Substitutions in a minibinder against a DUF559 protein

The target is a DUF559 domain-containing protein from the Terrabacteria group.

Target sequence: MYPGVYAPRQHNLTLRDRTIGAWLWSGRRAVIAGVAASALHGAQWIDDDAAIEVVWCNTRPPRGLVARDEVLADDEVTRVSGLPVTTLARTAYDLGRHLPRGQAVARLDALLRATPFSTADVLLLARRYPGARGVRRLRAVLPVVDAGAASPRETWLRLLLIDAGFPTPSTQIPVQKDWRLIAMLDMGWEKYQVAAEYDGDQHRTDRRRYAHDQRRLRTLAQLGWLIIRVIAEDRSEEVIARVRNALLTRGWCSPKRAAARGVAGPPRGAPAATAHLRPR

Starting binder: MKTKEQLFRINIKGLPIYAYKRDDGKYYIRLKAIKQEIIFEFDSQEEMFKFLLKLREIIRENYDPELDPDEQLEKIAEKLGVKPYKRKRIKR

This is the structural model for those sequences.
């Protein structure tokens, strides 16, 4: 625990326990911010040992606590469970500014999945504080945030595919048979019936879940879906190649002309030339 | 009285969508924003799923990042010919 704050055993402390401890350490004056604030707003996938960020003028925070001496307007603070915390818009603004791109998008995906917030309000904060550190990064990450990502691994995979130049995949694709939901695909392209899914290792340790998953995959194949299953051990280049081959097989036209010119903007959507050959 | 079976939840462009069945034998889609929501009722699972697919397309085609979630919901409601209504309680 922080100096002056007592706890029986530190290895048992939750993120919430440490968040309360940071607030008490500040004499109840700091405002909870960053990843800890997003957790208070309901965001998932935050480790219990993550650093606790607060907005407060202090140059010597204890280990595990980050104190940020930043301007914080009254309308950027709210209360959650009795704790002063940055609003949804300010929390998103800070996450997008302070974190590397991949982490920023993952945290923003998780926050948006937990509760709706206005990206317009986030951009208004960027205008309120001109010259704030990290605002260019914030503006770059907001357009690729997608609340359909159910975990940081799905965010990672989605960004990998976007950065490889594929059309932006849709997330949470429902697949039905006889009008019953049989799968919710992580991400993919309905137009081509191609999907990519991140497969955690829980299926490898549970025989019943493994058998169910295999039946699900057979049904998806019978319905015409090409599913690219990605595991932690896969190389990024291999994943990209598998997705490219699947999309090409389904009639997607690669934007190689834009890439061959060297300085390409974001790829346009797949050309419609092969899509109009499909029956509706 | 509050007997419903949640079938799934998805999020499209920051708008949560809940699909559920109630003990009246009917199926529902609830599209939420911050202060407002729309609830759609269907006699069958087939009608609900057909509507879900259409709703996903309409949200994506009419998404405007300059709108807040309630304004975005109002735009979607207009395209569907319905009116959103204010939520009575806050799930927060």
């Amino acid at each position: 625990m922080y100096p002056g704050v007592y706890a029986p055993r530190q290895h048992n402390l939750t993120l919430r326990d440490r968040t309360i401890g940071a607030w008490l350490w500040s004499g109840r004056r700091a405002v909870i911010a960053g990843v800890a604030a997003s957790a208070l707003h309901g965001a998932q996938w935050i480790d219990d040992d993550a650093a606790i960020e607060v907005v407060w003028c202090n140059t010597r925070p204890p280990r595990g606590l980050v104190a940020r001496d930043e301007v914080l307007a009254d309308d950027e603070v709210t209360r959650v469970s009795g704790l002063p915390v940055t609003t949804l818009a300010r929390t998103a603004y800070d996450l997008g500014r302070h974190l590397p791109r991949g982490q920023a998008v993952a945290r923003l995906d998780a926050l948006l999945r937990a509760t709706p917030f206005s990206t317009a309000d986030v951009l208004l904060l960027a205008r309120r504080y001109p010259g704030a550190r990290g605002v260019r990064r914030l503006r770059a990450v907001l357009p690729v945030v997608d609340a359909g990502a159910a975990s940081p691994r799905e965010t990672w995979l989605r960004l990998l595919l976007i950065d490889a130049g594929f059309p932006t995949p849709s997330t949470q694709i429902p697949v039905q048979k006889d009008w019953r939901l049989i799968a919710m695909l992580d991400m993919g392209w309905e137009k081509y019936q191609v999907a990519a899914e991140y497969d955690g290792d829980q299926h490898r340790t549970d025989r019943r879940r493994y058998a169910h998953d295999q039946r699900r995959l057979r049904t998806l194949a019978q319905l015409g879906w090409l599913i690219i299953r990605v595991i932690a051990e896969d190389r990024s280049e291999e994943v990209i190649a598998r997705v490219r081959n699947a999309l090409l097989t389904r009639g997607w036209c690669s934007p190689k002309r834009a890439a061959a010119r060297g300085v390409a903007g974001p790829p346009r959507g797949a050309p419609a030339a092969t899509a109009h050959l499909r029956p509706r | 009285m509050k007997t419903k079976e949640q079938l799934f939840r998805i999020n499209i462009k920051g708008l949560p969508i809940y699909a559920y069945k109630r003990d009246d034998g009917k199926y529902y889609i609830r599209l939420k924003a911050i202060k407002q929501e729309i609830i759609f009722e269907f006699d069958s699972q087939e009608e609900m799923f057909k509507f879900l697919l259409k709703l996903r397309e309409i949200i994506r085609e009419n998404y405007d990042p300059e709108l807040d979630p309630d304004e975005q919901l109002e735009k979607i409601a207009e395209k569907l010919g319905v009116k959103p209504y204010k939520r009575k309680r806050i799930k927060r």

All structures and outcomes here are computed predictions of the interface, and none has been tested by experiment.

What does Q45->E + F49->D do to the starting binder, where Q45 hydrogen-bonds to the backbone of target W179 and F49 lies against target Q176, W179 and L181? The design scores far below the start, which remains the parent. No reliable binding arrangement emerges, probably because two new acids, one replacing an aromatic ring, suit this largely nonpolar patch poorly.

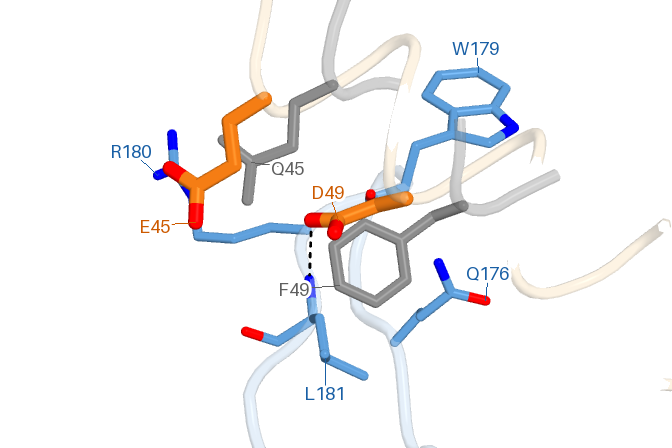
Q45->E and F49->D near target Q176, W179, R180 and L181, with old side chains gray, new ones orange and target residues blue. Each close-up shows one of several predicted models, with close polar atoms joined by dashes; the discussion ignores those that don't recur across predictions.

How does N11->Q + Y63->F + P69->I fare? Binder N11 touches target A147 and bonds through its backbone to target Q172, Y63 has no lasting contact, and P69 rests on target P116, F117 and S118. The modelled interface deteriorates sharply. Q11 adds contact with target R113, while I69 keeps only target P116. The lost loop packing may matter, but no one substitution can be blamed.

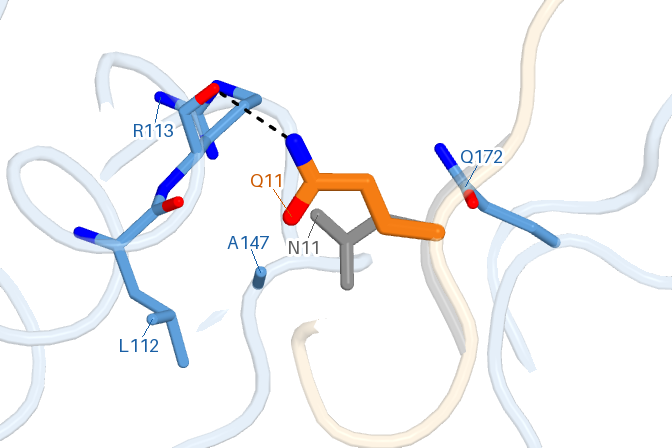
N11->Q beside target L112, R113, A147 and Q172.

What follows from K50->L + R56->M, when binder K50 leans on target W179, and R56 touches target P174 and forms a salt bridge with target E190? The pair is expected to reduce affinity greatly. The binder has no dependable placement, plausibly because methionine cannot replace arginine's charge pairing, though L50 may contribute.

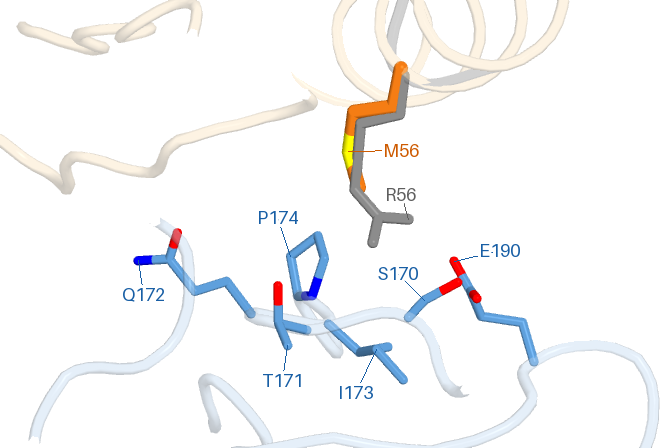
R56->M overlaid on the parent's pose, near target Q172, P174 and E190.

What about F8->T + F49->H? Both binder rings meet target L181, with F8 also reaching target M184 and F49 target Q176 and W179. This design is predicted to be very harmful, and its position on the target is uncertain. Smaller, more polar side chains probably cover this hydrophobic surface less well.

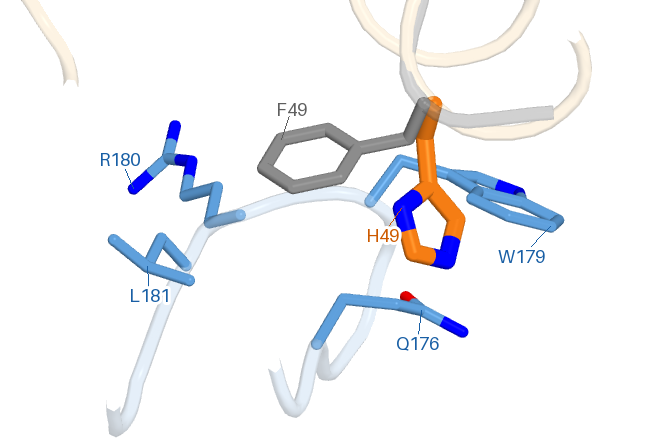
F49->H overlaid on the parent's pose, near target Q176, W179 and L181.

How does the binder respond to K32->W + I34->Q, given that K32 makes no stable contact and I34 only grazes target P116? The design scores above the parent and replaces it. W32 brushes target P116, and Q34 both presses against that proline and hydrogen-bonds to its backbone. Satisfying a backbone carbonyl there may outweigh the loss of binder R9's bond to target R113.

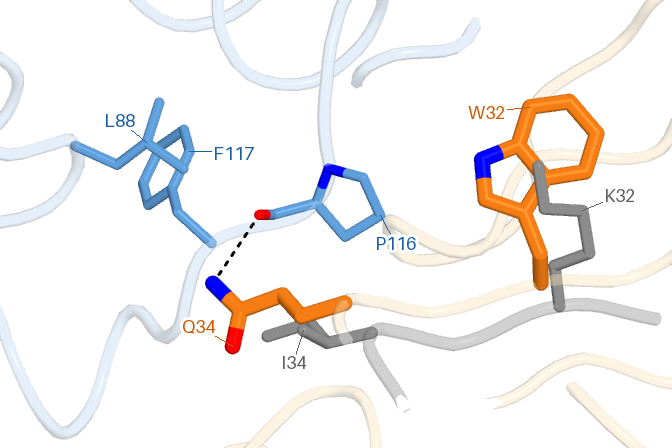
K32->W and I34->Q beside target L88, P116 and F117.

What comes of I10->V + L53->R? Binder I10 sits against target Q172 and M184, and L53 lightly meets target P174 and W179. The modelled interface deteriorates greatly. V10 keeps the same partners, but R53 only skims target Q176, and binder E46 and F49 lose interactions with target W179. A long, charged side chain probably unsettles the nonpolar packing nearby, although its effect is not isolated.

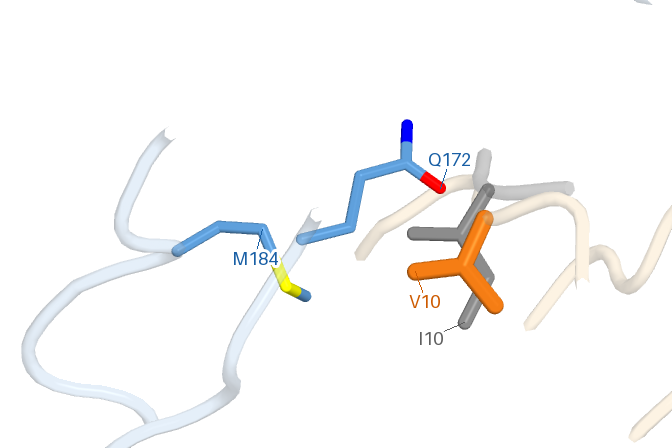
I10->V beside target Q172 and M184.

Where does F8->Q + R56->L + R60->Y lead? Binder F8 covers target L181 and M184, while R56 and R60 both pair with target E190 and contact target P174 and S170, respectively. The design scores far below the parent. No convincing complex is predicted, and removing both positive partners of the glutamate is a likely cause, perhaps compounded by the polar Q8.

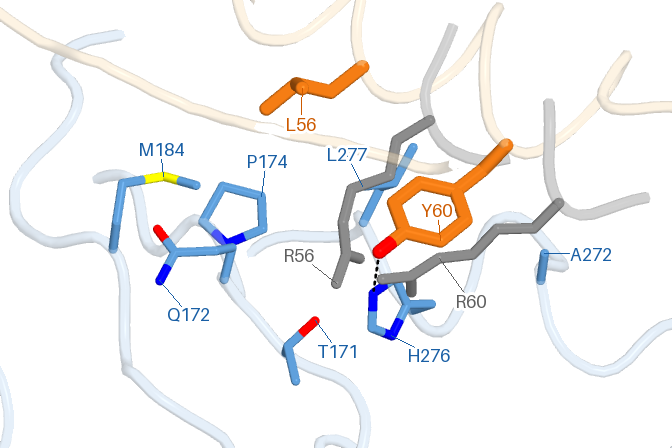
R56->L and R60->Y, with target residues including T171, Q172, P174 and M184.

What is the effect of N11->D + P69->D, where binder N11 meets target A147 and Q172, and P69 lies along target P116 to S118? The substitutions are expected to reduce affinity severely. The binder finds no well-defined placement, possibly because burying carboxylates at these sites costs too much of their hydration.

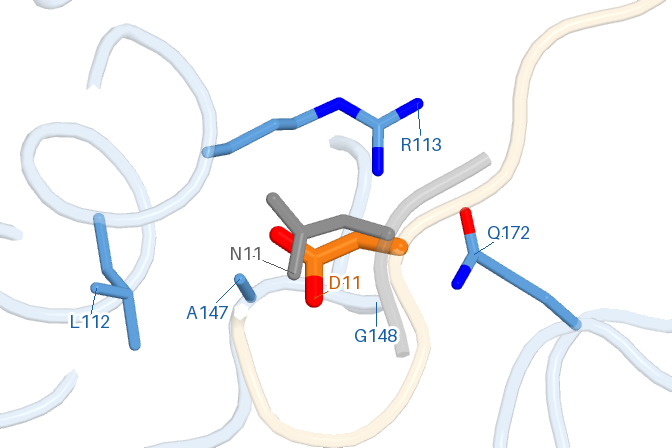
N11->D overlaid on the parent's pose, near target R113, A147, G148 and Q172.

And I10->M + P69->I? In the parent, I10 contacts target Q172 and M184, and P69 contacts target P116, F117 and S118. The modelled interface improves, and both substitutions join W32 and Q34 in the parent. M10 keeps the same partners, while I69 rests on target F117 and S118. The I69 backbone, which has the amide hydrogen that proline lacks, now bonds to target S118, as does binder D68. These bonds may explain the gain, yet I69 fares poorly alongside Q11 and F63, so context seems to matter.

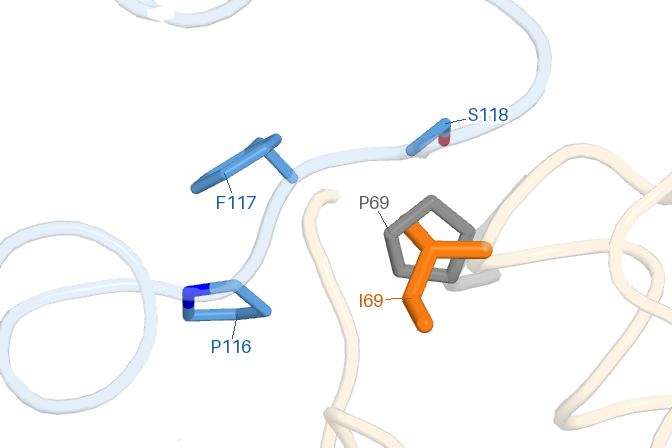
P69->I beside target P116, F117 and S118.

What happens with A33->G + K79->I + R92->Y? Binder A33 grazes target P116, K79 has no persistent partner, and R92 brushes target L40, H41 and R79 to S81. The combination is predicted to be strongly harmful. Y92 retains only faint contact with target R79, the binder shifts, and its M10 and Y-shaped amide-bearing N11 lose their hold on target Q172. Glycine may loosen its loop, but the local contacts do not explain the shift.

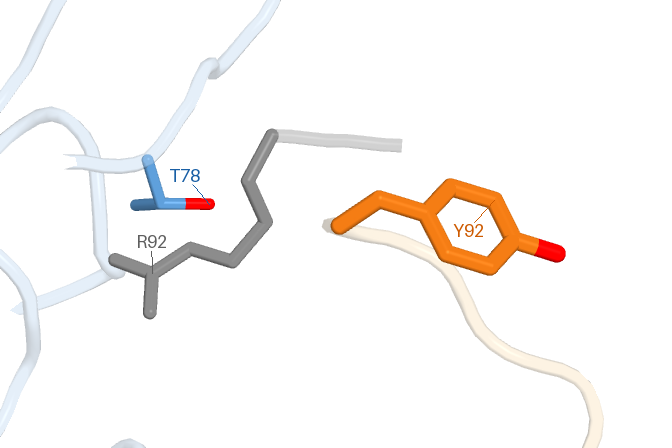
R92->Y near target T78, with the parent overlaid on the new pose.

How does F8->V + N11->Y + D68->L compare? Binder F8 lies on target L181 and M184, N11 meets target A147 and Q172, and D68 bonds to target S118 while sitting near the similarly negative target D121. The design is expected to enhance affinity and becomes the parent. Y11 keeps the old contacts, lies against target R113 and bonds to its backbone. L68 settles against target A120 and D121, and the backbone of binder L67 bonds to target S118. Broader packing and relief of charge repulsion probably outweigh the fainter contacts of V8, though the credit cannot be divided.

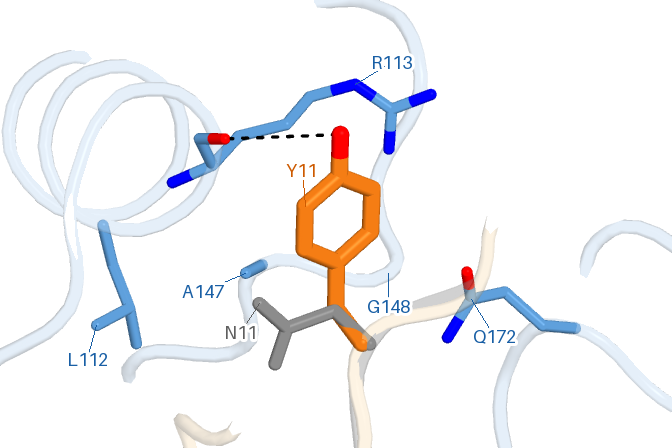
N11->Y beside target R113, A147, G148 and Q172.

What does Q34->K + P65->A bring, when binder Q34 bonds to the backbone of target P116 and P65 just reaches target T119 and A120? It scores far below the parent. Neither new residue holds a contact, the binder moves, and its Y11 loses the bond to target R113. This suggests that the glutamine helps position the binder, although proline's stiffness may also count.

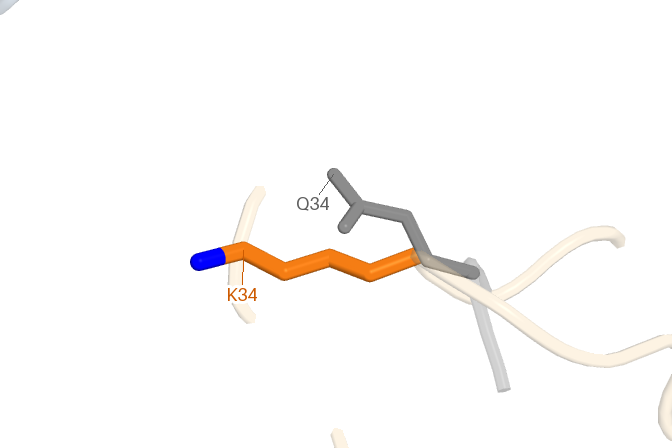
Q34->K, with the parent overlaid on the new pose.

What results from F49->N + P65->F? Binder F49 rests on target W179 and L181, and P65 skims target T119 and A120. The modelled interface deteriorates markedly. N49 still meets target L181 and bonds to the backbone of target W179, but that bond probably cannot replace aromatic packing. F65 finds no lasting partner, and nearby binder L67 and L68 lose contacts, so both sites may contribute.

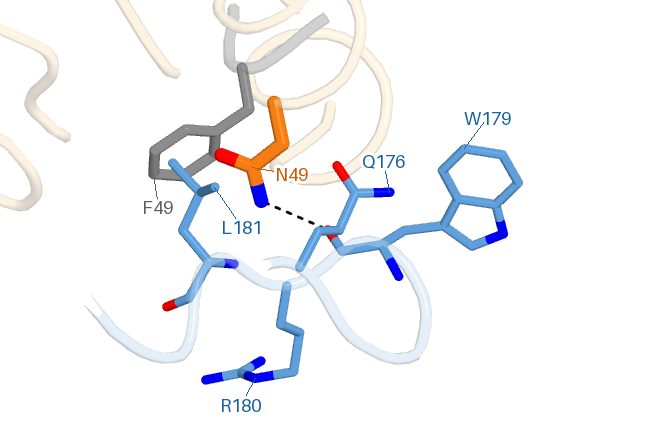
F49->N beside target Q176, W179, R180 and L181.

How about Y63->F + I69->M? Binder Y63 grazes target T119, while I69 fits against target P116 to S118 and bonds through its backbone to target S118 and D121. The pair is predicted to be harmful. M69 keeps only the bond to target S118, and binder L67 and L68 lose contacts too. Flexible methionine may brace this segment less well than branched isoleucine, though the missing tyrosine hydroxyl could also matter.

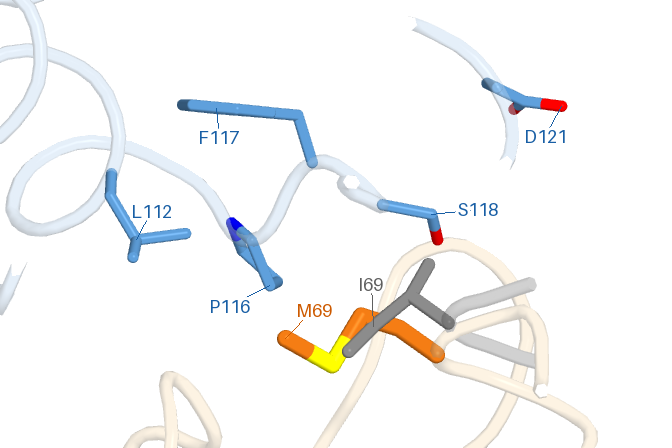
I69->M beside target P116, F117, S118 and D121.

What changes with Y11->H + F49->R + R89->K? Binder Y11 engages target R113, A147 and Q172, F49 covers target W179 and L181, and R89 has no regular contact. The design scores below the parent, which is kept. H11 preserves tyrosine's contacts and K89 stays unengaged, whereas R49 merely brushes target L181. Lost aromatic packing at binder position 49 is therefore the likeliest explanation.

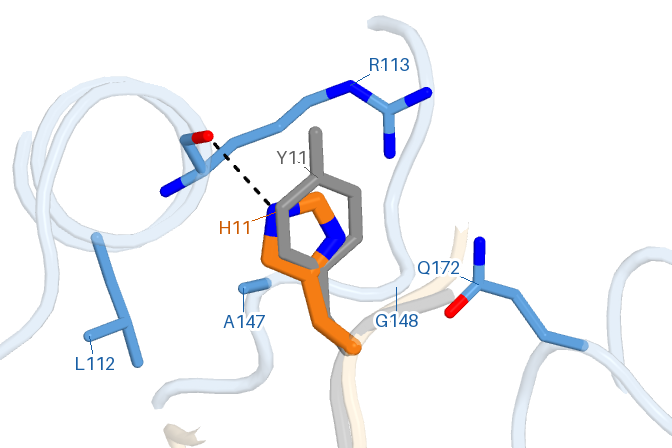
Y11->H beside target R113, A147, G148 and Q172.

Which design is best overall? It carries F8->V + I10->M + N11->Y + K32->W + I34->Q + D68->L + P69->I, scores far above the start and has a confidently predicted interface.

Final binder: MKTKEQLVRMYIKGLPIYAYKRDDGKYYIRLWAQKQEIIFEFDSQEEMFKFLLKLREIIRENYDPELLIDEQLEKIAEKLGVKPYKRKRIKR

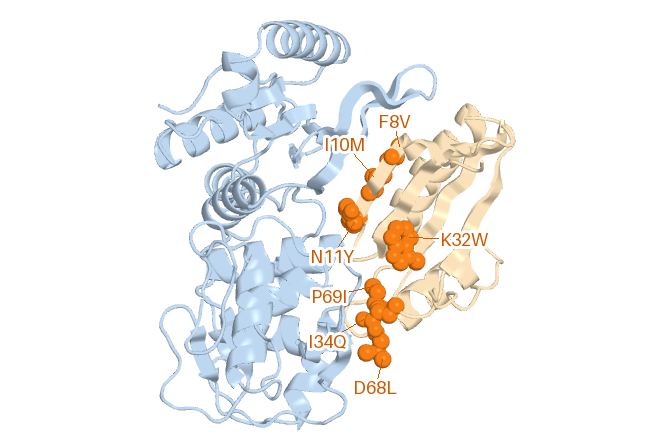
The whole final complex, with the target pale blue, the binder pale orange and side chains that differ from the start as orange spheres.

What does this target want from a binder? Along the binder's first helix, the predictions favor aromatic F49 against target W179 and L181, nonpolar L53 by target P174, and positive R56 and R60 opposite target E190. On the first strand, they favor hydrophobic M10 on target M184, and Y11 spanning target R113 and A147 while its backbone bonds to target Q172. Around target P116 to D121, they favor a hydrogen-bonding glutamine at binder position 34 and nonpolar packing from binder P16, W32, L68 and I69, supported by backbone bonds to target S118.

The predictions disfavor designs with polar or charged replacements for binder F49, arginine at 53, lysine at 34, aspartates at 11 and 69, or uncharged residues in place of R56 and R60. Every design combines substitutions, so each preference for a single position remains an inference.